User: A threonine on a loop flanked by a helix and a strand marks this site on a bacterial YdhG-like domain-containing protein.

The target is: MKEETIETYIQKFPENIQEILKRVREIILSCNTELEETIKYGIPTFILHGNLVHFAAYKKHLGFYPDPSGVEAFKDKLEGYTISKGGIQFLYTESIPYDLIAEITLFRVKENIEKAQKKSV

The starting nanobody is: QVQLVESGGGLVQPGGSLRLSCAASGFTISSYNMGWFRQDPGKEREFVAALLGTSGETAYADSVKGRFTISRDNAKNTLYLQMNNPKPEDTAVYYCARIKYVSTKSGLAKVDYWGQGTQVTVSS

This is the structural model for those sequences.
Amino acid sequence: MKEETIETYIQKFPENIQEILKRVREIILSCNTELEETIKYGIPTFILHGNLVHFAAYKKHLGFYPDPSGVEAFKDKLEGYTISKGGIQFLYTESIPYDLIAEITLFRVKENIEKAQKKSV
Amino acid sequence: QVQLVESGGGLVQPGGSLRLSCAASGFTISSYNMGWFRQDPGKEREFVAALLGTSGETAYADSVKGRFTISRDNAKNTLYLQMNNPKPEDTAVYYCARIKYVSTKSGLAKVDYWGQGTQVTVSS
Repeated sequence: MKEETIETYIQKFPENIQEILKRVREIILSCNTELEETIKYGIPTFILHGNLVHFAAYKKHLGFYPDPSGVEAFKDKLEGYTISKGGIQFLYTESIPYDLIAEITLFRVKENIEKAQKKSV
Repeated sequence: QVQLVESGGGLVQPGGSLRLSCAASGFTISSYNMGWFRQDPGKEREFVAALLGTSGETAYADSVKGRFTISRDNAKNTLYLQMNNPKPEDTAVYYCARIKYVSTKSGLAKVDYWGQGTQVTVSS
């Protein structure tokens, strides 16, 4: 059976949503050269010493999943968005905050690298 | 308009050194991911080194680790590749690039803009 990729996942959506998802993918990949991209839990997933961030497209919003630590660390900048313990919703009808997605991803990159370094000492 | 102009290529002896320069115009290099790629005749361009604009992190192809160093001078808006201890297999056309992303783990790269290239020849 053919394995789903982030490209085949993105292709399932309308063109306007595809453009958003492609840009989010590129922003996440631009944060570190050792990221692996894959599909886990049926959604785009990025790996750096374990799960890093995920995203998913829904009917009216983009879900961004930087883990609870990513949500908590940026709680002040997330005022006005719908958030959960490990995820954030960005409405397609509003401006997607690409710079904020990059900031949160970089935080998670640093966090995962530091955890991996402490484990190996 | 975005321009990337490489210089500093030429003939170098094995064990010597050479520094490539890439003068950038139309954007601030410290705000973007930048890199060097190289190409042998008849082959696809291969990744050599990257310098990530936001984080300042560097990455290198395994074949050049410990020998090549990527750096930048923000005041001159210039990217560098210092090539120490070059080997005959480093002979190639070297390209400066503004990168959208590089993922060495997934084997992915996407480049916004390429320079014109500069020839480096390491004598045998």

How do they meet?

Reply: Numbering each chain sequentially, the binder's CDR2 and CDR3 converge on that threonine, target T33. CDR3 also forms salt bridges with target E26 and hydrogen bonds along the target backbone. All structures and outcomes here are computed, with a model's rating of the interface standing in for measured binding.

User: What does T54F/T104L do? Binder T54 rests against target L106, and T104 hydrogen-bonds to the backbone of target T33.

Reply: Predicted binding is improved, making this the current lead. L104 keeps the backbone-to-backbone bond and trades threonine's additional bond for packing on T33, while F54 finds no steady contact. These contacts don't clearly explain the gain.

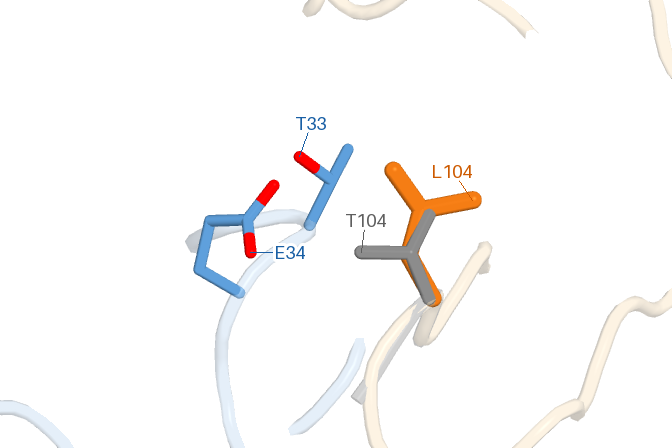
T104L beside target T33 and E34, with the old side chain gray, the new one orange and target residues blue. Throughout, dashed lines are the polar contacts of just the one model drawn; the text counts only contacts that most of the models share.

User: And Y101K/K105V/S106R? Y101 lies against target E26, L29 and S30, K105 against E34 and E36, and S106 bonds to E37's backbone.

Reply: Predicted affinity is far lower, and no reliable pose emerges. Losing both the broad aromatic contact and a lysine beside acidic residues may be responsible.

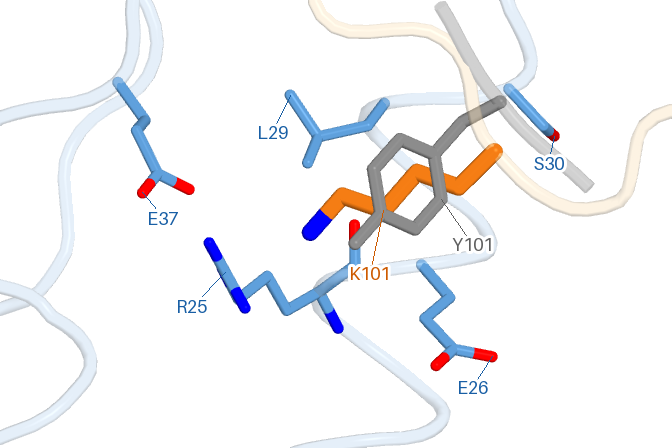
Y101K overlaid on the earlier pose, near target R25, E26, L29, S30 and E37.

User: What about L104T/K110E? L104 packs and bonds with target T33, and K110 forms a salt bridge with target E26.

Reply: This is a much poorer predicted binder. T104 regains its original bonds, but E110 has no stable partner. The charge reversal is the likelier cause, since glutamate would repel E26.

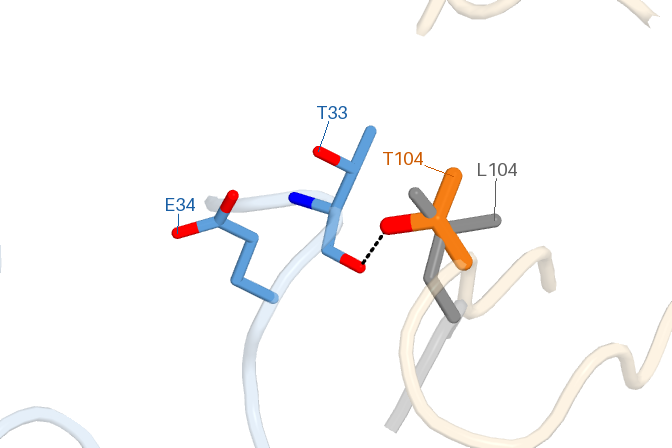
L104T beside target T33 and E34.

User: How does F54I/L108F fare? F54 has no steady contact, and L108 touches target E37.

Reply: It is far inferior by the score, with no dependable pose. Phenylalanine may crowd the strand, or F54 may matter more than its contacts suggest.

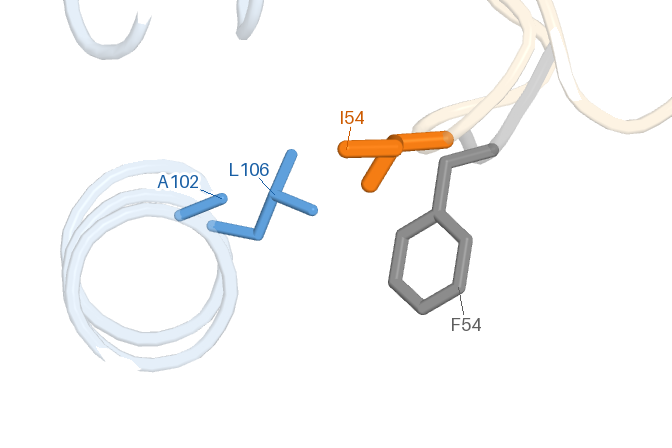
F54I overlaid on the earlier pose, near target A102 and L106.

User: And E57S/L104H? E57 packs and hydrogen-bonds with target N32 and T33, close to the like-charged E34, while L104 sits against T33.

Reply: The pair is predicted to impair binding severely, leaving the pose uncertain. Serine is probably too short to preserve E57's bonds, though histidine may also fit badly.

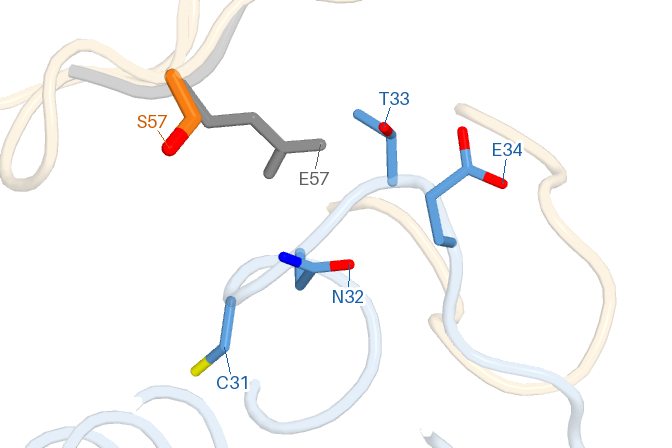
E57S overlaid on the earlier pose, near target C31, N32, T33 and E34.

User: What happens with L52Y/S106K? L52 nestles against target N32 and T33, and S106 bonds to the backbone of target E37.

Reply: Predicted binding is sharply reduced, and the model cannot place the binder convincingly. Tyrosine may overfill the space by the loop, or lysine may sit poorly near target R25.

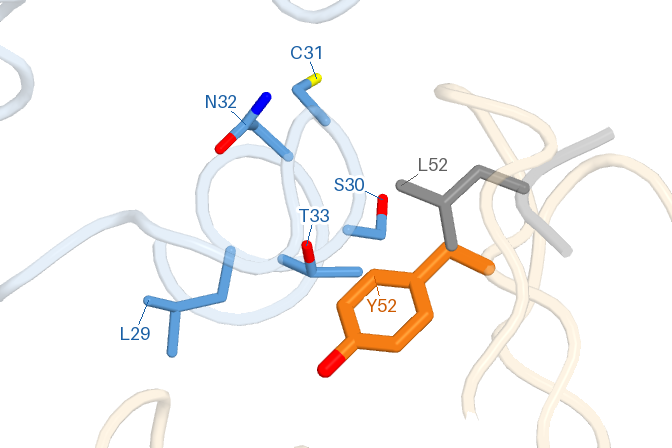
L52Y beside target residues L29 through T33.

User: And K100R/S106L? In the current lead, K100 only grazes target E26 and S30, while S106 has its bond to E37.

Reply: This is a better predicted binder and becomes the current lead. R100 forms a salt bridge with E26, and binder L106 lies against target L29 and E37. Arginine's reach and leucine's nonpolar surface plausibly outweigh the backbone bonds lost at binder positions 103 and 106, though their shares are unknown.

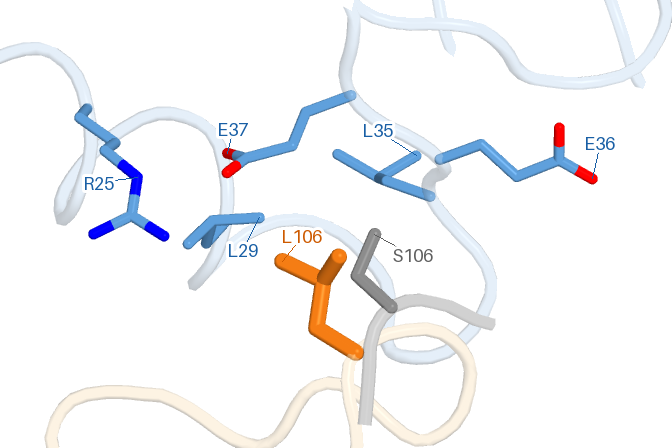
S106L among target R25, L29, L35, E36 and E37.

User: What of L104T/K110Y? L104 still contacts target T33, and K110 pairs with target E26.

Reply: Predicted affinity is much lower, without a trustworthy pose. Threonine already fits position 104 in the starting design, so suspicion again falls on losing K110's positive charge.

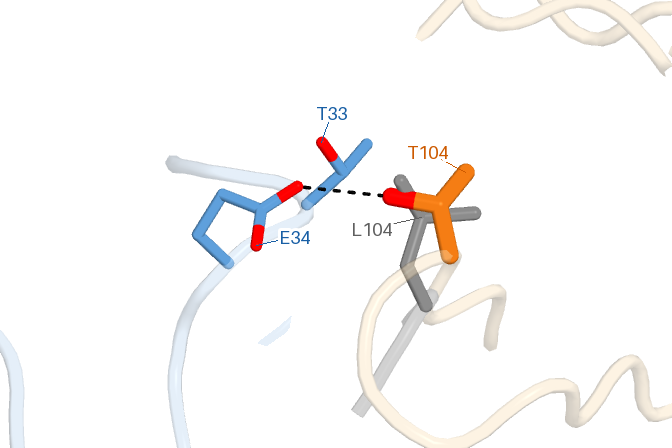
L104T near target T33 and E34.

User: How about S31T/E57Q? Binder S31 has no steady contact, and E57 bonds to target N32 and T33.

Reply: Predicted binding is essentially unchanged, so the current lead stays. T31 makes no lasting contact, and Q57 reproduces glutamate's interactions. Length and hydrogen bonding appear to matter more here than charge.

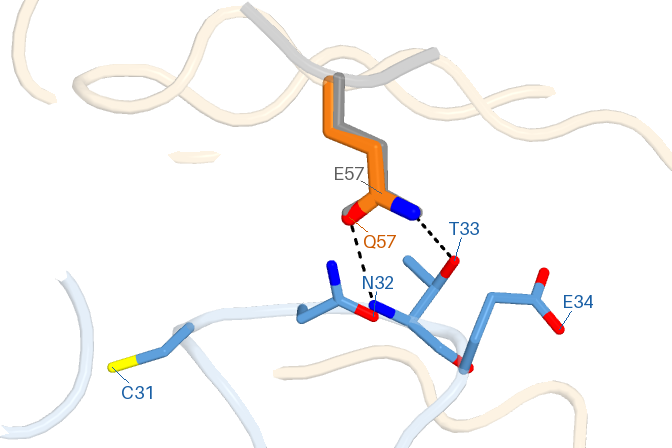
E57Q beside target C31, N32, T33 and E34.

User: And S31T/G53F, where neither original residue steadily touches the target?

Reply: By the score, it is far inferior. Neither new residue gains a firm contact, but binder F54 now meets target A102 and L106, and E57 loses its packing on target N32. Since S31T seems harmless in the previous design, replacing the flexible glycine probably distorts CDR2.

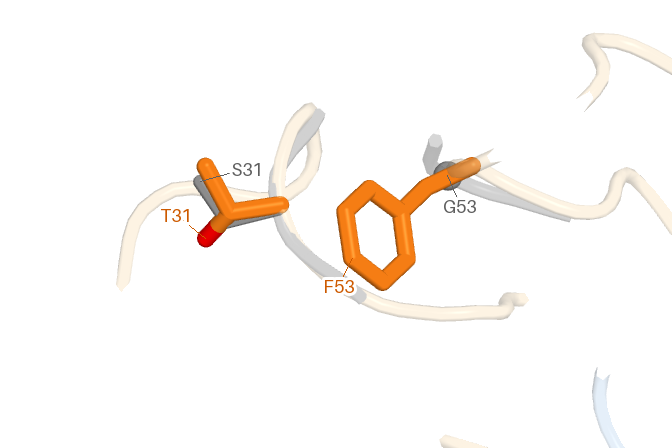
S31T and G53F, with the old binder overlaid on the new pose and no target residue near enough to draw.

User: What does L52F/L108I do? L52 rests on target N32 and T33, and L108 now just brushes target R25.

Reply: It is predicted to impair binding greatly, and no credible pose results. A ring at 52 again looks too bulky, although isoleucine could contribute.

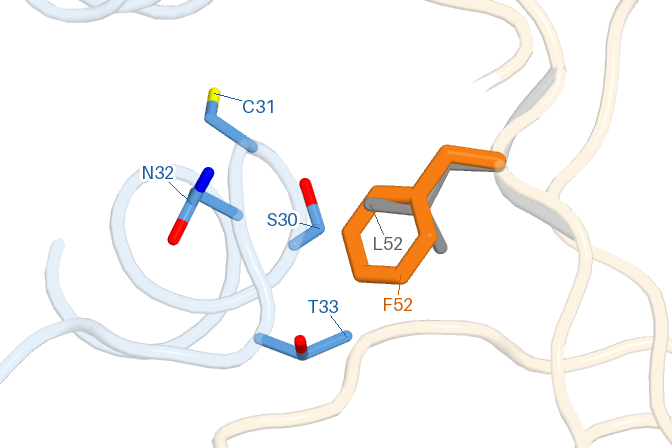
L52F overlaid on the earlier pose, near target S30, C31, N32 and T33.

User: And N33S/L104I? Binder N33 hydrogen-bonds to the backbone of target S30, and L104 packs and bonds with target T33.

Reply: Predicted affinity is lower, so the current lead stands. I104 keeps leucine's contacts, but S33 no longer holds S30, and binder E57 loses its bonds to T33. The shorter side chain at 33 may loosen the neighboring CDR2.

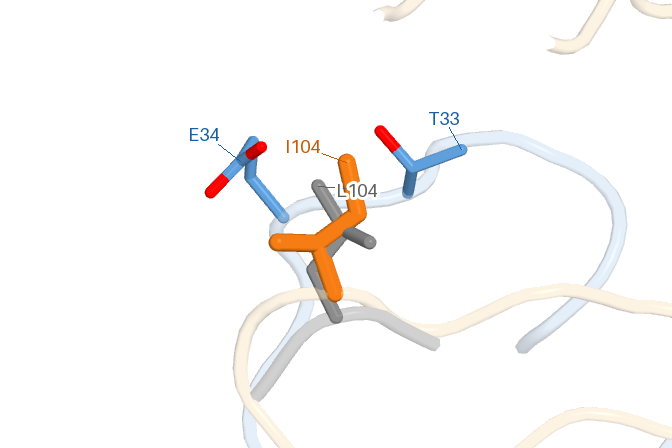
L104I beside target T33 and E34.

User: What about L52F/F54L/E57G? L52 and E57 both engage target N32 and T33, while F54 skims target L106.

Reply: The result is a far poorer predicted binder with an unresolved pose. Glycine cannot supply E57's side-chain bonds, and phenylalanine may crowd the loop, but no single substitution can be blamed.

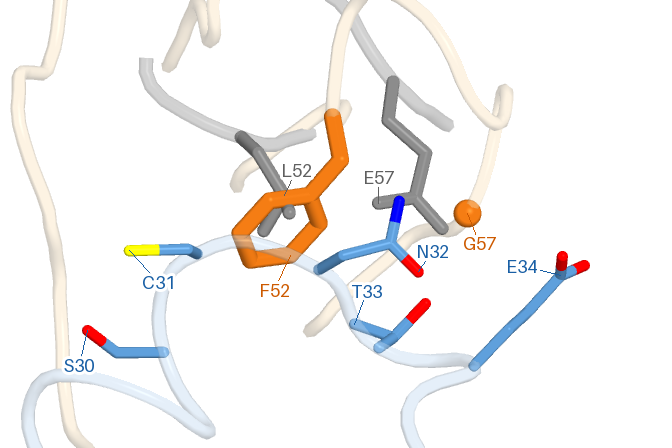
L52F and E57G near target residues S30 through E34.

User: And A59K/Y101K? A59 touches target T33, and Y101 covers target E26, L29 and S30.

Reply: Predicted binding is drastically reduced, with no settled pose. Both designs carrying Y101K fare this way, suggesting that lysine cannot replace the ring against the helix, though it may also be too long at 59.

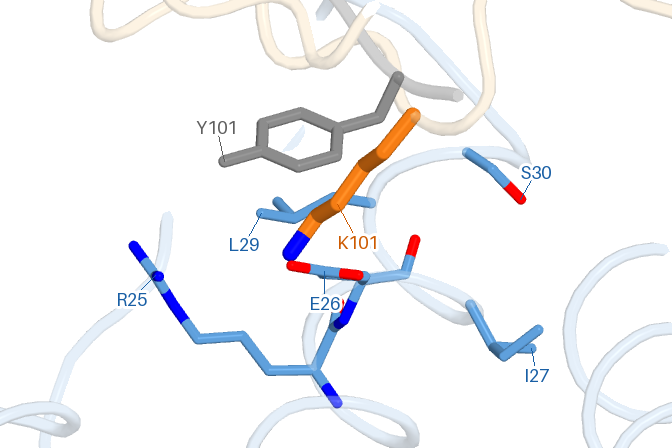
Y101K overlaid on the earlier pose, near target R25, E26, I27, L29 and S30.

User: How does S31T/V102F/L104T fare? S31 lacks a steady contact, V102 and L104 pack against target T33, and L104 also bonds to its backbone.

Reply: It is superior by the score and becomes the current lead. F102 lies against T33, T104 restores its extra backbone bond, and T31 brushes target R23. Binder Y32 now meets R23 too, while N33 swaps its bond to target S30 for packing. The larger ring may cover T33 better, but its effect isn't isolated. This outcome also supports blaming the K110 substitutions for the earlier losses with L104T.

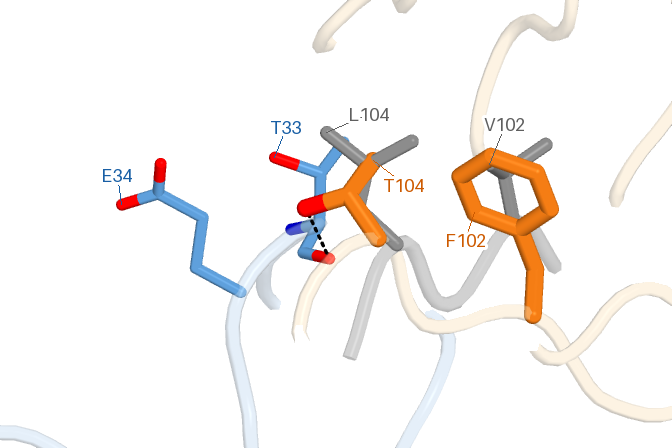
L104T and V102F beside target T33 and E34.

User: And S55D/F102N? S55 touches target C31 and shares a backbone hydrogen bond with target S30, while F102 rests on T33.

Reply: Predicted affinity is far lower, and the pose is unreliable. Aspartate may bury a charge at a close backbone approach, and asparagine gives up nonpolar contact.

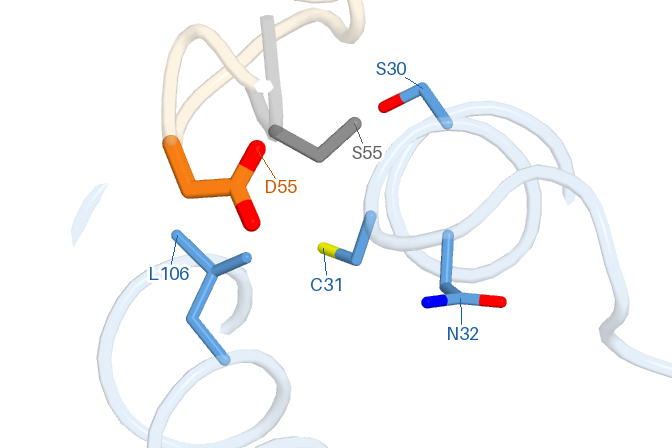
S55D near target S30, C31, N32 and L106.

User: What about L52R/F102A? L52 contacts target S30, N32 and T33, and F102 also meets T33.

Reply: Together they are predicted to impair binding heavily, with no convincing placement. Arginine probably brings too much bulk and charge, while alanine leaves T33 less covered.

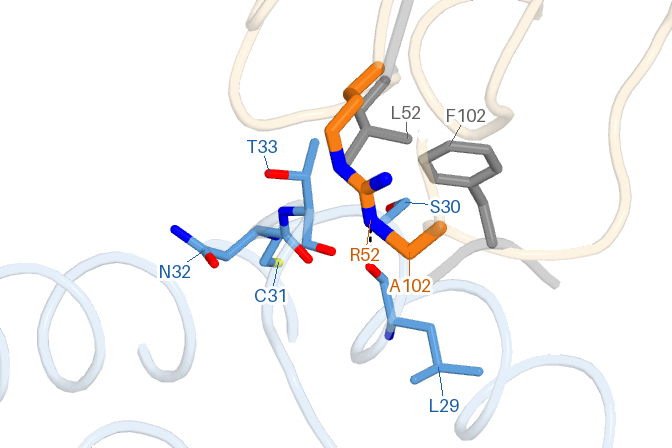
L52R and F102A near target residues L29 through T33.

User: And L52Y/L106Q? L52 has those same contacts, and binder L106 now lies along target E36 and E37.

Reply: This design is much inferior by the score and has no dependable pose. Tyrosine fits the pattern of larger residues faring badly at 52, and glutamine may weaken packing on the strand.

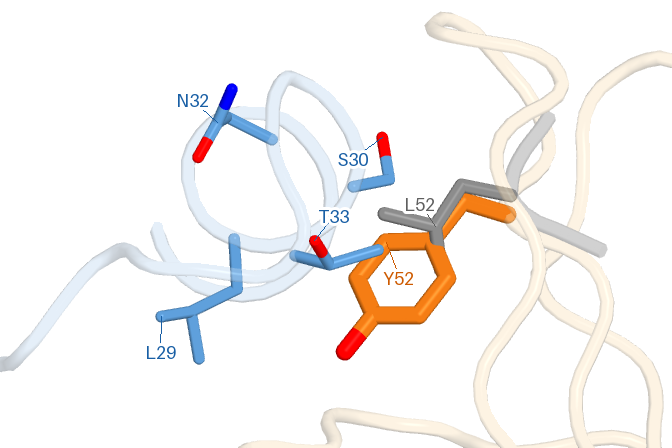
L52Y near target L29, S30, N32 and T33.

User: Which design is best overall, and what does this target want?

Reply: The best carries S31T/T54F/K100R/V102F/S106L, with position 104 back to threonine. It is a far better predicted binder than the start, and its interface is modelled with confidence.

Its sequence is: QVQLVESGGGLVQPGGSLRLSCAASGFTISTYNMGWFRQDPGKEREFVAALLGFSGETAYADSVKGRFTISRDNAKNTLYLQMNNPKPEDTAVYYCARIRYFSTKLGLAKVDYWGQGTQVTVSS

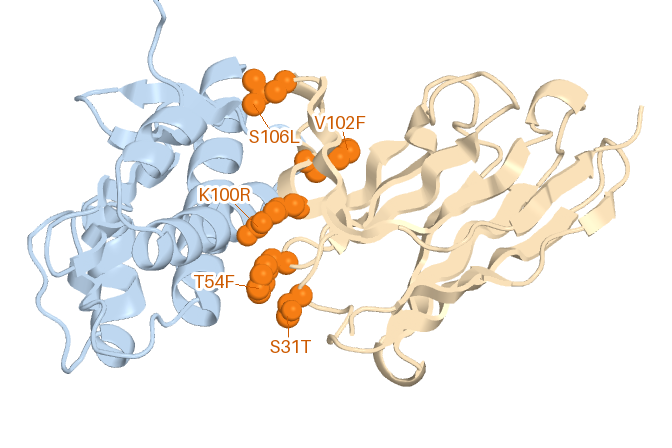
The whole final complex, target pale blue and binder pale orange, with side chains that differ from the start as orange spheres.

The predictions favor surrounding the target's N32–T33 loop with leucine at binder position 52, a hydrophobic residue such as phenylalanine at 102, and glutamate or glutamine at 57. Binder S55, S103 and T104 hydrogen-bond to the target backbone, with leucine also accepted at 104.

Against the helix, they favor N33, the rings of F54 and Y101, and arginine at 100 to pair with target E26. K110 also seems worth keeping, although its salt bridge is absent from the final model. Binder K105 and L106 cover the acidic stretch from target E34 to E37.

They disfavor bulkier residues at 52 and 53, short ones at 57, lysine at 101, small or polar ones at 102, and loss of positive charge at 110. Because every design combines substitutions, these preferences remain inferences.